Interviewer: A tryptophan sits beside an aspartate in the site on our target, a lipocalin-like domain-containing protein from Paraburkholderia.

The target sequence is: MTGHKFFAYVALTLTASASVCAAQTPHATINDFVGNWVVTDVIDYADISGGIPEAKRLLGMTMTITPQSMSFDSETCKPNTGFTVKRIDTLSALKYQFGLRMNETGLPATTVVVDSDNCFAVFRMDANRIVFGWDGIIVRALRDQ

The starting antibody Fv is: VH: QVQLQESGPGLVKPSETLSLTCTVSGFSISDYPWHWVRQAPGKGLEWLGVILDSGDTNYNTPFTSRLTISVDTSKNQFSLKLSSVTAADTAVYYCARNDYMTLDHWGQGTLVTVSS VL: EIVLTQSPDFQSVTPKEKVTITCRASQSIFTNLHWYQQKPDQSPKLLIKHRKHLQSGIPSRFSGSGSGTDFTLTINSLEAEDAATYYCQQTSLYSTTFGQGTKLEIK

Co-folded model of the target and the binder:
Amino acid sequence: MTGHKFFAYVALTLTASASVCAAQTPHATINDFVGNWVVTDVIDYADISGGIPEAKRLLGMTMTITPQSMSFDSETCKPNTGFTVKRIDTLSALKYQFGLRMNETGLPATTVVVDSDNCFAVFRMDANRIVFGWDGIIVRALRDQ
Amino acid sequence: QVQLQESGPGLVKPSETLSLTCTVSGFSISDYPWHWVRQAPGKGLEWLGVILDSGDTNYNTPFTSRLTISVDTSKNQFSLKLSSVTAADTAVYYCARNDYMTLDHWGQGTLVTVSS
Amino acid sequence: EIVLTQSPDFQSVTPKEKVTITCRASQSIFTNLHWYQQKPDQSPKLLIKHRKHLQSGIPSRFSGSGSGTDFTLTINSLEAEDAATYYCQQTSLYSTTFGQGTKLEIK
């Protein structure tokens, strides 16, 4: 139990500084999201008819993002007017998407989102993880390779 | 309980500005996005726009030149102004709360008639 | 932009019958479709969210299905109180579109 209080705060501060640096990427693009993302966690869900078993069905499924499409659960969506990538206030976006459960997602206070008129919004957590909704279920996914 | 109540003049003259306020009780306006939706007599629902607690807005394309939505968090209210109105703007105007990408609470609606 | 087309525009229905209403999106919208019920002189009421999930307090005779471009609202055993206009809605992060509505009346 040695001096952890002071060093723990320093470590947390460095983590916060890294998040701030990541938030300063002025030219975030769809290419930062391109790839395969495997669902690792169910974070939350709206009041859904299938309950917990339906939410858990998403574990291990892959979200595939290309510059022109998103694919999940054997469905493909092509954005009507292209993908828009923008920096957002996470609390505001989470209130719209997920109600008041923002601090359970692991998302930074400001994050980058991939948005479109017709496809799902995809939120960047960090270099290797994204958060998105499907069927009223909020998941975290890990970059595959 | 969340309650939304629209208020404002029920009669507006052509070319003037329609102005409505939605008063929210039961929840803080800062906790959710808020929408305006209208319905002309005998017609379907028409989305006007949304405002976020950050103050950011997005308007339905036909209204971008005439519509202003604003928020006053100290009064727990958000408002709509629609300029240069015509008879085509006669409608019941609803405010609504957004939760999980749905409009889960609606005001009772207020009829605004645009008439000379 | 995204256009939602409902079918039928109007239907005269008999209690206890199964009623099906469809909503077609002009392009894929994944699962981003919701259903509302509006009774005469009332505000719309959220019925089904995310294509298939009943809002709290909605009777189990209502169900929704579909994905991509084709979505269906089903009333399995119609009751007289279900006479209303039904709207589908597509949502994105900050915007939304409604279908034109389907009016159900009791015969």
């Amino acid at each position: 139990m040695t001096g952890h209080k002071f060093f723990a705060y320093v470590a947390l501060t460095l983590t916060a500084s890294a998040s701030v640096c990541a938030a300063q990427t002025p030219h975030a693009t769809i290419n930062d999201f391109v790839g395969n993302w495997v669902v690792t966690d169910v974070i939350d869900y709206a009041d859904i008819s299938g309950g917990i078993p339906e939410a858990k069905r998403l574990l291990g499924m892959t979200m595939t993002i290309t510059p022109q499409s998103m694919s999940f659960d054997s469905e493909t969506c092509k954005p009507n007017t292209g993908f828009t990538v923008k920096r957002i206030d996470t609390l505001s976006a989470l209130k719209y998407q997920f109600g008041l459960r923002m601090n359970e997602t692991g998302l930074p206070a400001t994050t980058v989102v991939v948005d479109s008129d017709n496809c799902f919004a995809v939120f960047r957590m960090d270099a290797n993880r994204i958060v998105f909704g499907w069927d009223g279920i909020i998941v975290r996914a890990l970059r595959d390779q | 309980q969340v309650q939304l109540q629209e208020s404002g003049p029920g009669l507006v003259k052509p070319s003037e500005t329609l102005s409505l306020t939605c008063t929210v009780s039961g929840f803080s306006i800062s906790d959710y996005p808020w929408h305006w939706v209208r319905q002309a007599p005998g017609k379907g629902l028409e989305w006007l726009g949304v405002i976020l607690d950050s103050g950011d807005t997005n308007y339905n394309t036909p209204f971008t030149s005439r519509l202003t939505i604003s928020v006053d968090t100290s009064k727990n209210q958000f408002s709509l102004k629609l300029s240069s109105v015509t008879a085509a703007d006669t409608a019941v105007y609803y405010c609504a709360r957004n939760d999980y990408m749905t409009l889960d609470h609606w005001g009772q609606g207020t009829l605004v008639t645009v008439s000379s | 932009e995204i256009v939602l087309t409902q079918s039928p525009d109007f239907q005269s229905v008999t209690p206890k019958e199964k009623v099906t209403i469809t909503c077609r999106a002009s392009q894929s919208i994944f699962t981003n479709l919701h259903w509302y019920q509006q009774k005469p002189d009332q505000s719309p009421k959220l019925l089904i969210k995310h294509r298939k999930h009943l809002q709290s307090g909605i009777p189990s005779r209502f169900s929704g299905s579909g994905s991509g471009t084709d979505f269906t609202l089903t009333i399995n055993s119609l009751e007289a109180e279900d006479a209303a206009t039904y709207y589908c809605q597509q949502t994105s992060l900050y915007s939304t579109t409604f279908g034109q509505g389907t009016k159900l009346e009791i015969k």

Designer: That tryptophan is W134. Binder residues carry VH or VL, target residues have no prefix, and numbering is sequential along each chain. Every complex is modelled, so structures and binding outcomes alike are predictions, not measurements.

Interviewer: VH N98 grazes Y96, and VL F30 lies against a patch including C77, F120 and W134. What would you expect from VH N98→M with VL F30→Y?

Designer: Probably weaker binding. The methionine only brushes Y96 and G99, while the tyrosine hydrogen-bonds to the M70 backbone. Burying a hydroxyl may be costly, but either substitution could be responsible.

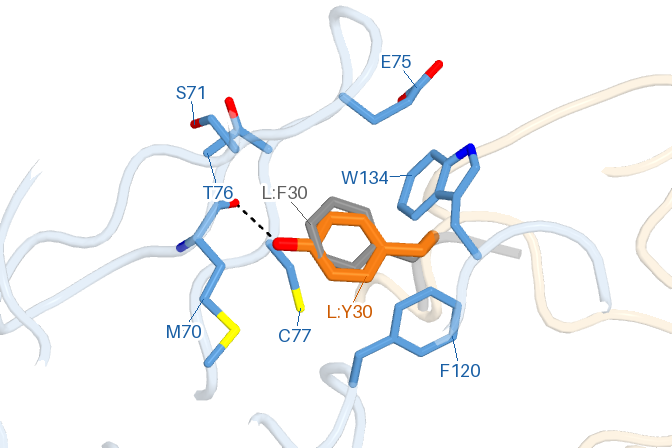
VL F30→Y is shown near M70, C77 and W134, with the old side chain gray, the new one orange and target residues blue. Each close-up shows one of several predicted models, with close polar atoms joined by dashes; some don't hold up in repeat predictions, and the text doesn't count them.

Interviewer: VL H53 touches I48 and bonds to the S49 and D135 backbones. Does VL H53→S, with VL F30→I at the tryptophan patch, weaken or strengthen the grip?

Designer: It strengthens the predicted grip, and both carry forward. The isoleucine retains C77, F120 and W134, and the serine gives up only the D135 bond. A compact hydrophobic side chain may be enough for this patch.

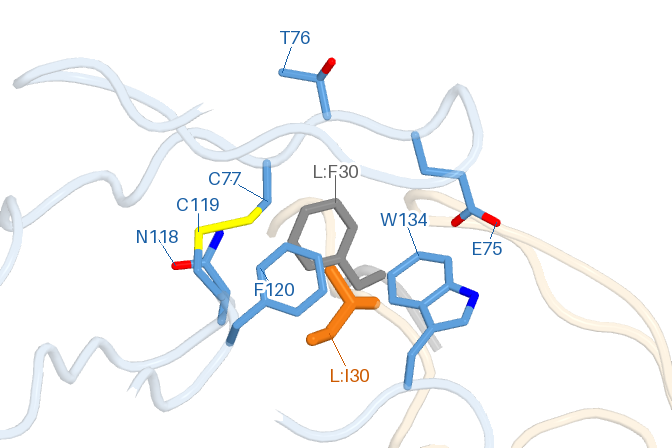
VL F30→I is shown with C77, F120 and W134.

Interviewer: VH L52 rests against S92, K95 and Y96, and VL S53 meets I48 and S49. Is VH L52→N with VL S53→P a downgrade from the best design so far?

Designer: Yes, a predicted downgrade. The asparagine keeps only Y96, the proline loses the S49 backbone bond, and the binder shifts. Lost hydrophobic surface or a constrained loop could explain it.

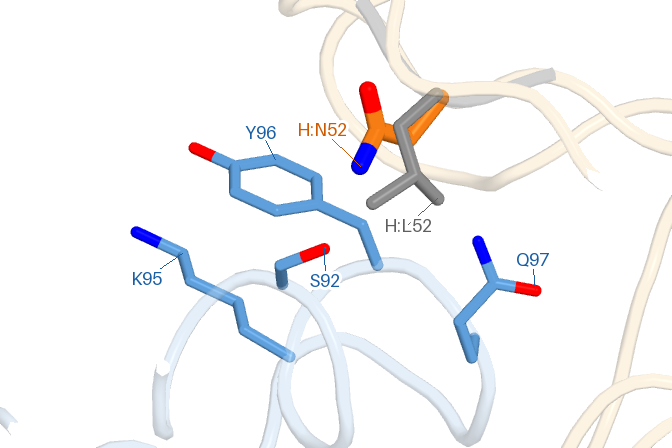
VH L52→N is shown with S92, K95 and Y96.

Interviewer: VL S28 bonds to N118 through its backbone, and VL I30 covers the tryptophan patch. Should VL S28→G with VL I30→H go into affinity maturation?

Designer: No, the pair seems to undermine modelled binding severely. Glycine keeps the bond, but histidine loses C119 and F120. It may be too polar there, and glycine may loosen the loop.

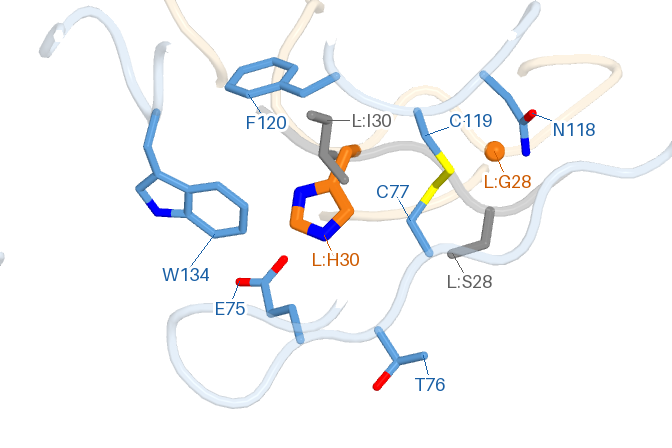
VL I30→H and VL S28→G are shown with C77, N118, F120 and W134.

Interviewer: VH N98 now bonds to the Y96 backbone, while the VL S28 and VL L54 backbones bond to N118 and S49, respectively. What would VH N98→G, VL S28→D and VL L54→V do?

Designer: Probably weaken binding greatly. The aspartate keeps N118 and adds C77, but the glycine and valine lose their bonds. Those losses may matter, as may extra negative charge near an acidic surface.

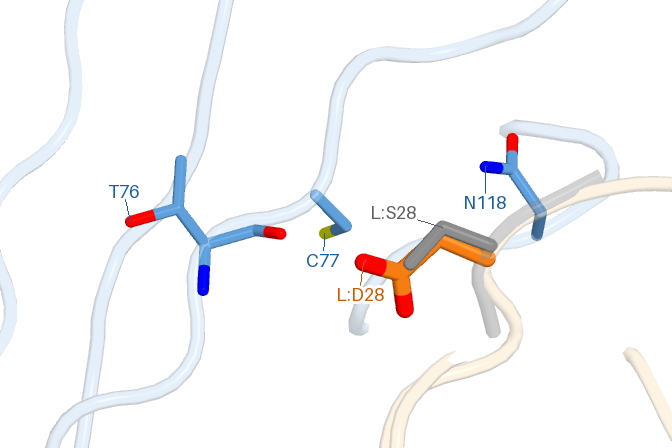
VL S28→D is shown with T76, C77 and N118.

Interviewer: VH Y59 has no lasting target contact, and VL I29 leans on N118. Do VH Y59→H and VL I29→V tighten or loosen the hold?

Designer: They loosen it in the model. The histidine makes no stable contact either, and the shorter valine hardly reaches N118. Less support for the loops could also contribute.

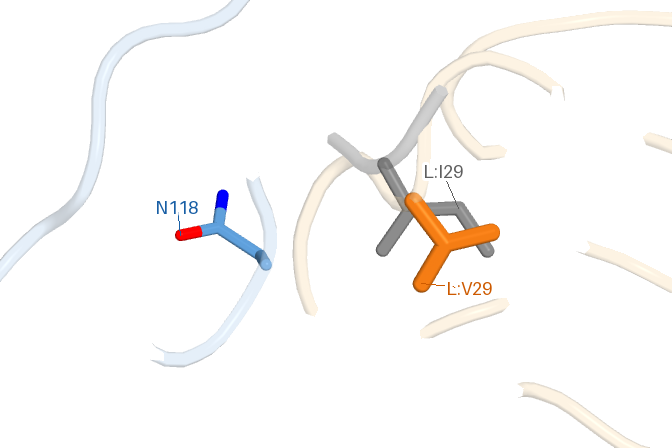
VL I29→V is shown beside N118.

Interviewer: VH S54 lacks a regular partner, while VL Q27 touches N118 and bonds to the N80 backbone. Is the variant with VH S54→T and VL Q27→S a step down?

Designer: No, a predicted upgrade, and both stay. The threonine skims S92, and the serine bonds to N80 while keeping N118. These small contact changes don't clearly explain the gain.

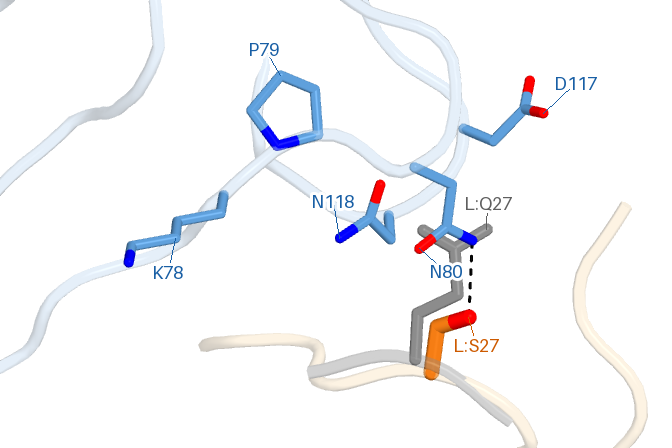
VL Q27→S is shown with N80, D117 and N118.

Interviewer: VH Y100 touches F98, R101, G136 and I138 and bonds to the I137 backbone. VL L93 meets Q97, V113 and D115. Should VH Y100→F with VL L93→K advance?

Designer: No, predicted binding suffers. Phenylalanine still nestles against F98 and I138 but loses the bond, and lysine touches D115 and S116, leaving Q97 and V113. The missing hydroxyl or the lost hydrophobic contact could be the cost.

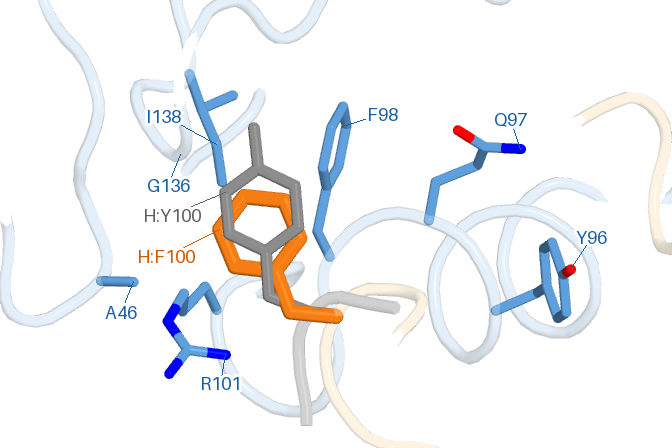
VH Y100→F is shown with A46, F98 and I138.

Interviewer: What would you expect if that same tyrosine becomes valine, VH Y100→V, while VL S27→Q restores glutamine beside N80?

Designer: Probably weaker binding. The glutamine regains its bond to the N80 backbone, but valine only grazes Y96 through G99. It is likely too short, although the reversal may also contribute.

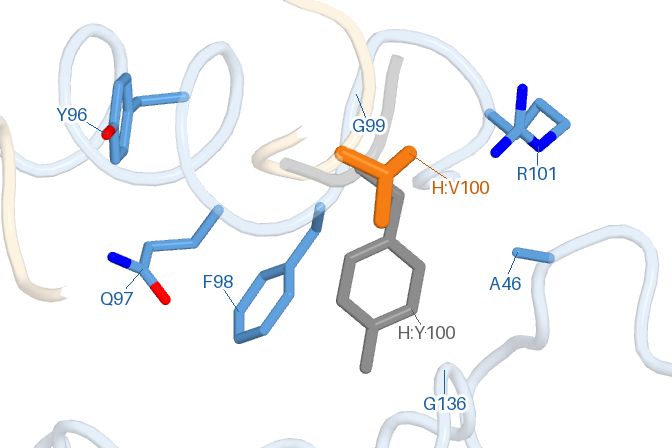
VH Y100→V is shown with Y96, Q97, F98 and G99.

Interviewer: VH T54 skims S92, VH D99 forms a salt bridge with R101, and VL H50 lies against D135 and G136. Do VH T54→I, VH D99→Y and VL H50→F weaken or strengthen the grip?

Designer: They strengthen the computed grip, and all three carry forward. Isoleucine reaches D89 and S92, tyrosine trades the salt bridge for contact with G99, and phenylalanine keeps histidine's partners. Added packing plausibly outweighs the lost charge pair.

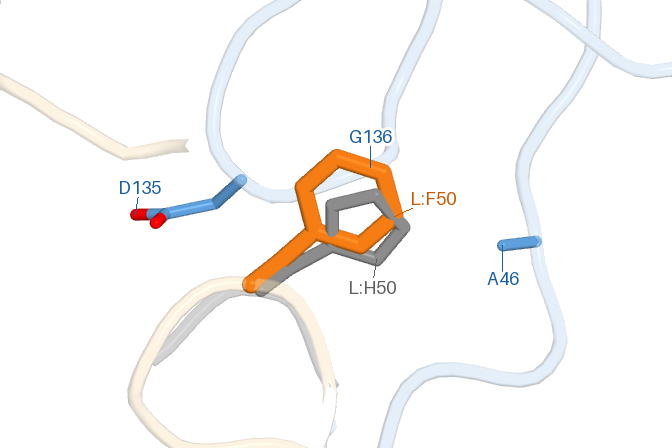
VL H50→F is shown with A46, D135 and G136.

Interviewer: VL S92 sits loosely near Q97 and D117, while VL Y94 touches Y96 and bonds to the A93 backbone. Is VL S92→N with VL Y94→F a downgrade?

Designer: No, the prediction is essentially a lateral move, and neither is kept. Asparagine bonds to Q97 and D117, while phenylalanine loses the A93 bond and reaches I88. Gains and losses may cancel.

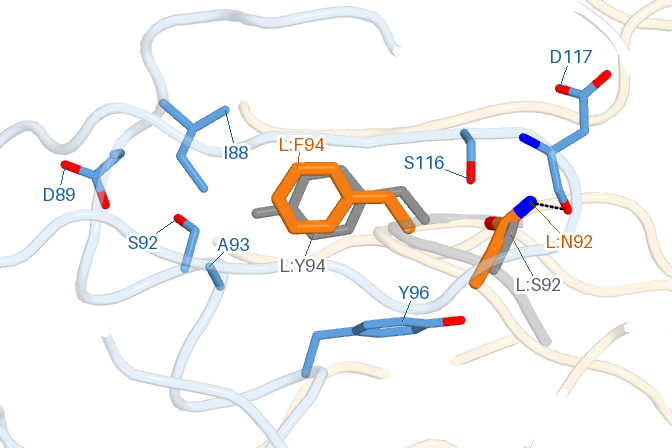
VL Y94→F and VL S92→N are shown with I88, A93, Y96 and D117.

Interviewer: VH L52 rests on Y96, and VL N32 scarcely meets F120. Do VH L52→Y and VL N32→F belong in affinity maturation?

Designer: No, they seem to reduce predicted binding. Tyrosine keeps Y96 and phenylalanine contacts C119 and F120, but VH D53 loses its S92 bond and VH I54 leaves D89. The larger rings may displace their neighbours.

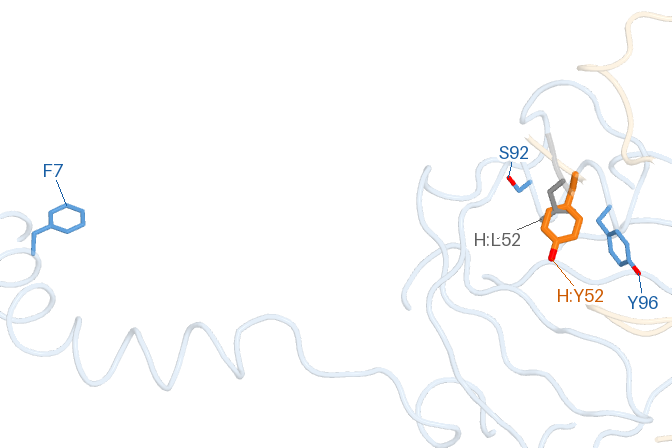
VH L52→Y is shown with S92 and Y96.

Interviewer: VL I30 touches C77, F120 and W134, and VL F50 touches D135 and G136. What would VL I30→M with VL F50→H do to binding?

Designer: Probably nothing, so the best design so far stands. Both keep those partners, and methionine adds M70. Each position may tolerate either residue, unless opposing effects cancel.

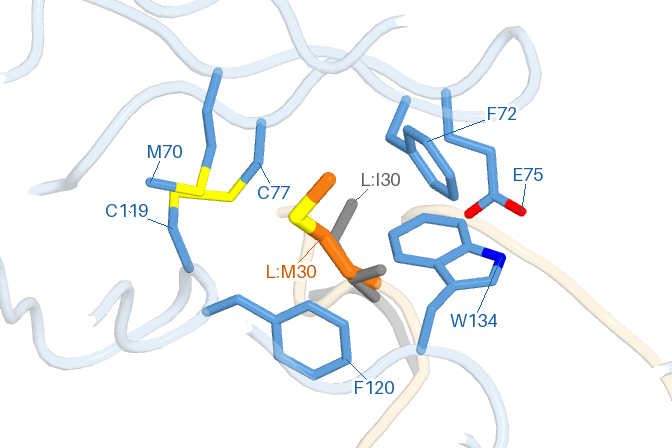
VL I30→M is shown with M70, C77, F120 and W134.

Interviewer: VH Y32 brushes R101, VL S53 meets I48 and S49, and VL L93 contacts Q97, V113 and D115. How do VH Y32→K, VL S53→D and VL L93→I affect the grip?

Designer: They weaken it sharply in the model. Lysine bonds to the G99 backbone and aspartate adds a bond to S49, but isoleucine loses Q97, and VH I54 and VH Y99 lose their packing. Shedding water from the new charges may cost more than the bonds repay.

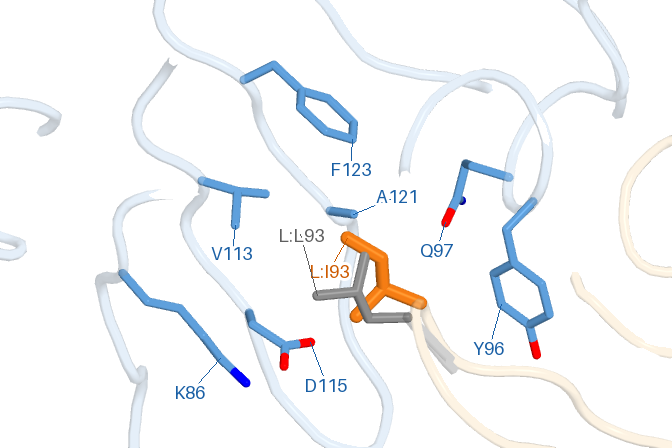
VL L93→I is shown with Q97, V113 and D115.

Interviewer: VH N98 bonds to the Y96 backbone, and VL S28 to N118. Is VH N98→E with VL S28→N a downgrade from the best design so far?

Designer: Yes, a predicted downgrade. The new asparagine keeps N118 and adds E75, T76 and C77, but glutamate loses the Y96 bond. That loss, with others at VH D53 and VH I54, may outweigh the additions.

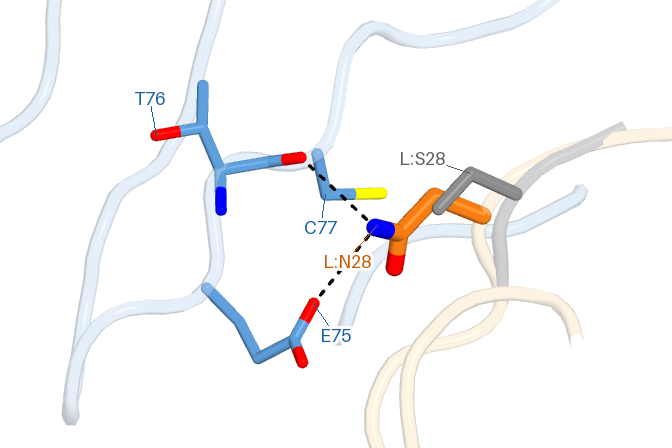
VL S28→N is shown with E75, T76 and C77.

Interviewer: Which design comes out best overall?

Designer: The one combining VH S54→I and D99→Y with VL Q27→S, F30→I, H50→F and H53→S. It is predicted to bind far better than the start, though no substitution is assessed alone.

Its sequence is: VH: QVQLQESGPGLVKPSETLSLTCTVSGFSISDYPWHWVRQAPGKGLEWLGVILDIGDTNYNTPFTSRLTISVDTSKNQFSLKLSSVTAADTAVYYCARNYYMTLDHWGQGTLVTVSS VL: EIVLTQSPDFQSVTPKEKVTITCRASSSIITNLHWYQQKPDQSPKLLIKFRKSLQSGIPSRFSGSGSGTDFTLTINSLEAEDAATYYCQQTSLYSTTFGQGTKLEIK

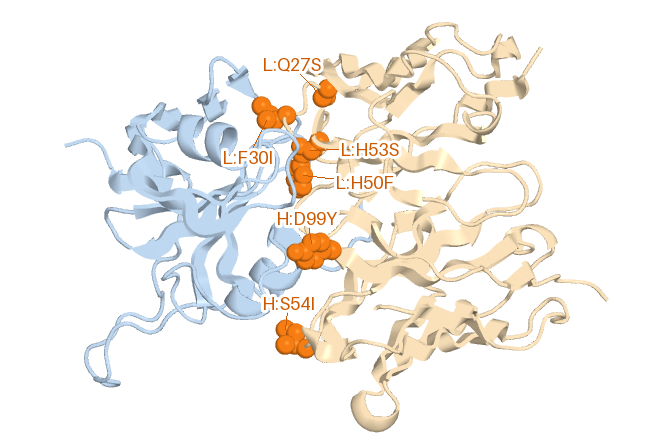
The final complex is shown with the target pale blue, the binder pale orange and side chains differing from the start as orange spheres.

Interviewer: What does this target want from a binder?

Designer: The predictions favor an aliphatic side chain, isoleucine or methionine, at VL 30 against C77, F120 and W134. Along the helix around Y96, they favor hydrophobic VH L52, VH I54 and VL L93, with VH N98 bonding to the backbone and VH Y100 supplying both ring and hydroxyl. Small polar serines suit VL 27 and VL 53.

The best model also pairs VH D53 with K95, and VL R51 and VL K52 with the acidic group of E54, E75 and D135, though no variant changes those positions.

With the caution that the substitutions come in groups, the predictions argue against polar rings at VL 30, proline at VL 53, aspartate at VL 28 or VL 53, and replacing VH N98 or VH Y100. They favor keeping both chains seated over adding hydrogen bonds in one spot.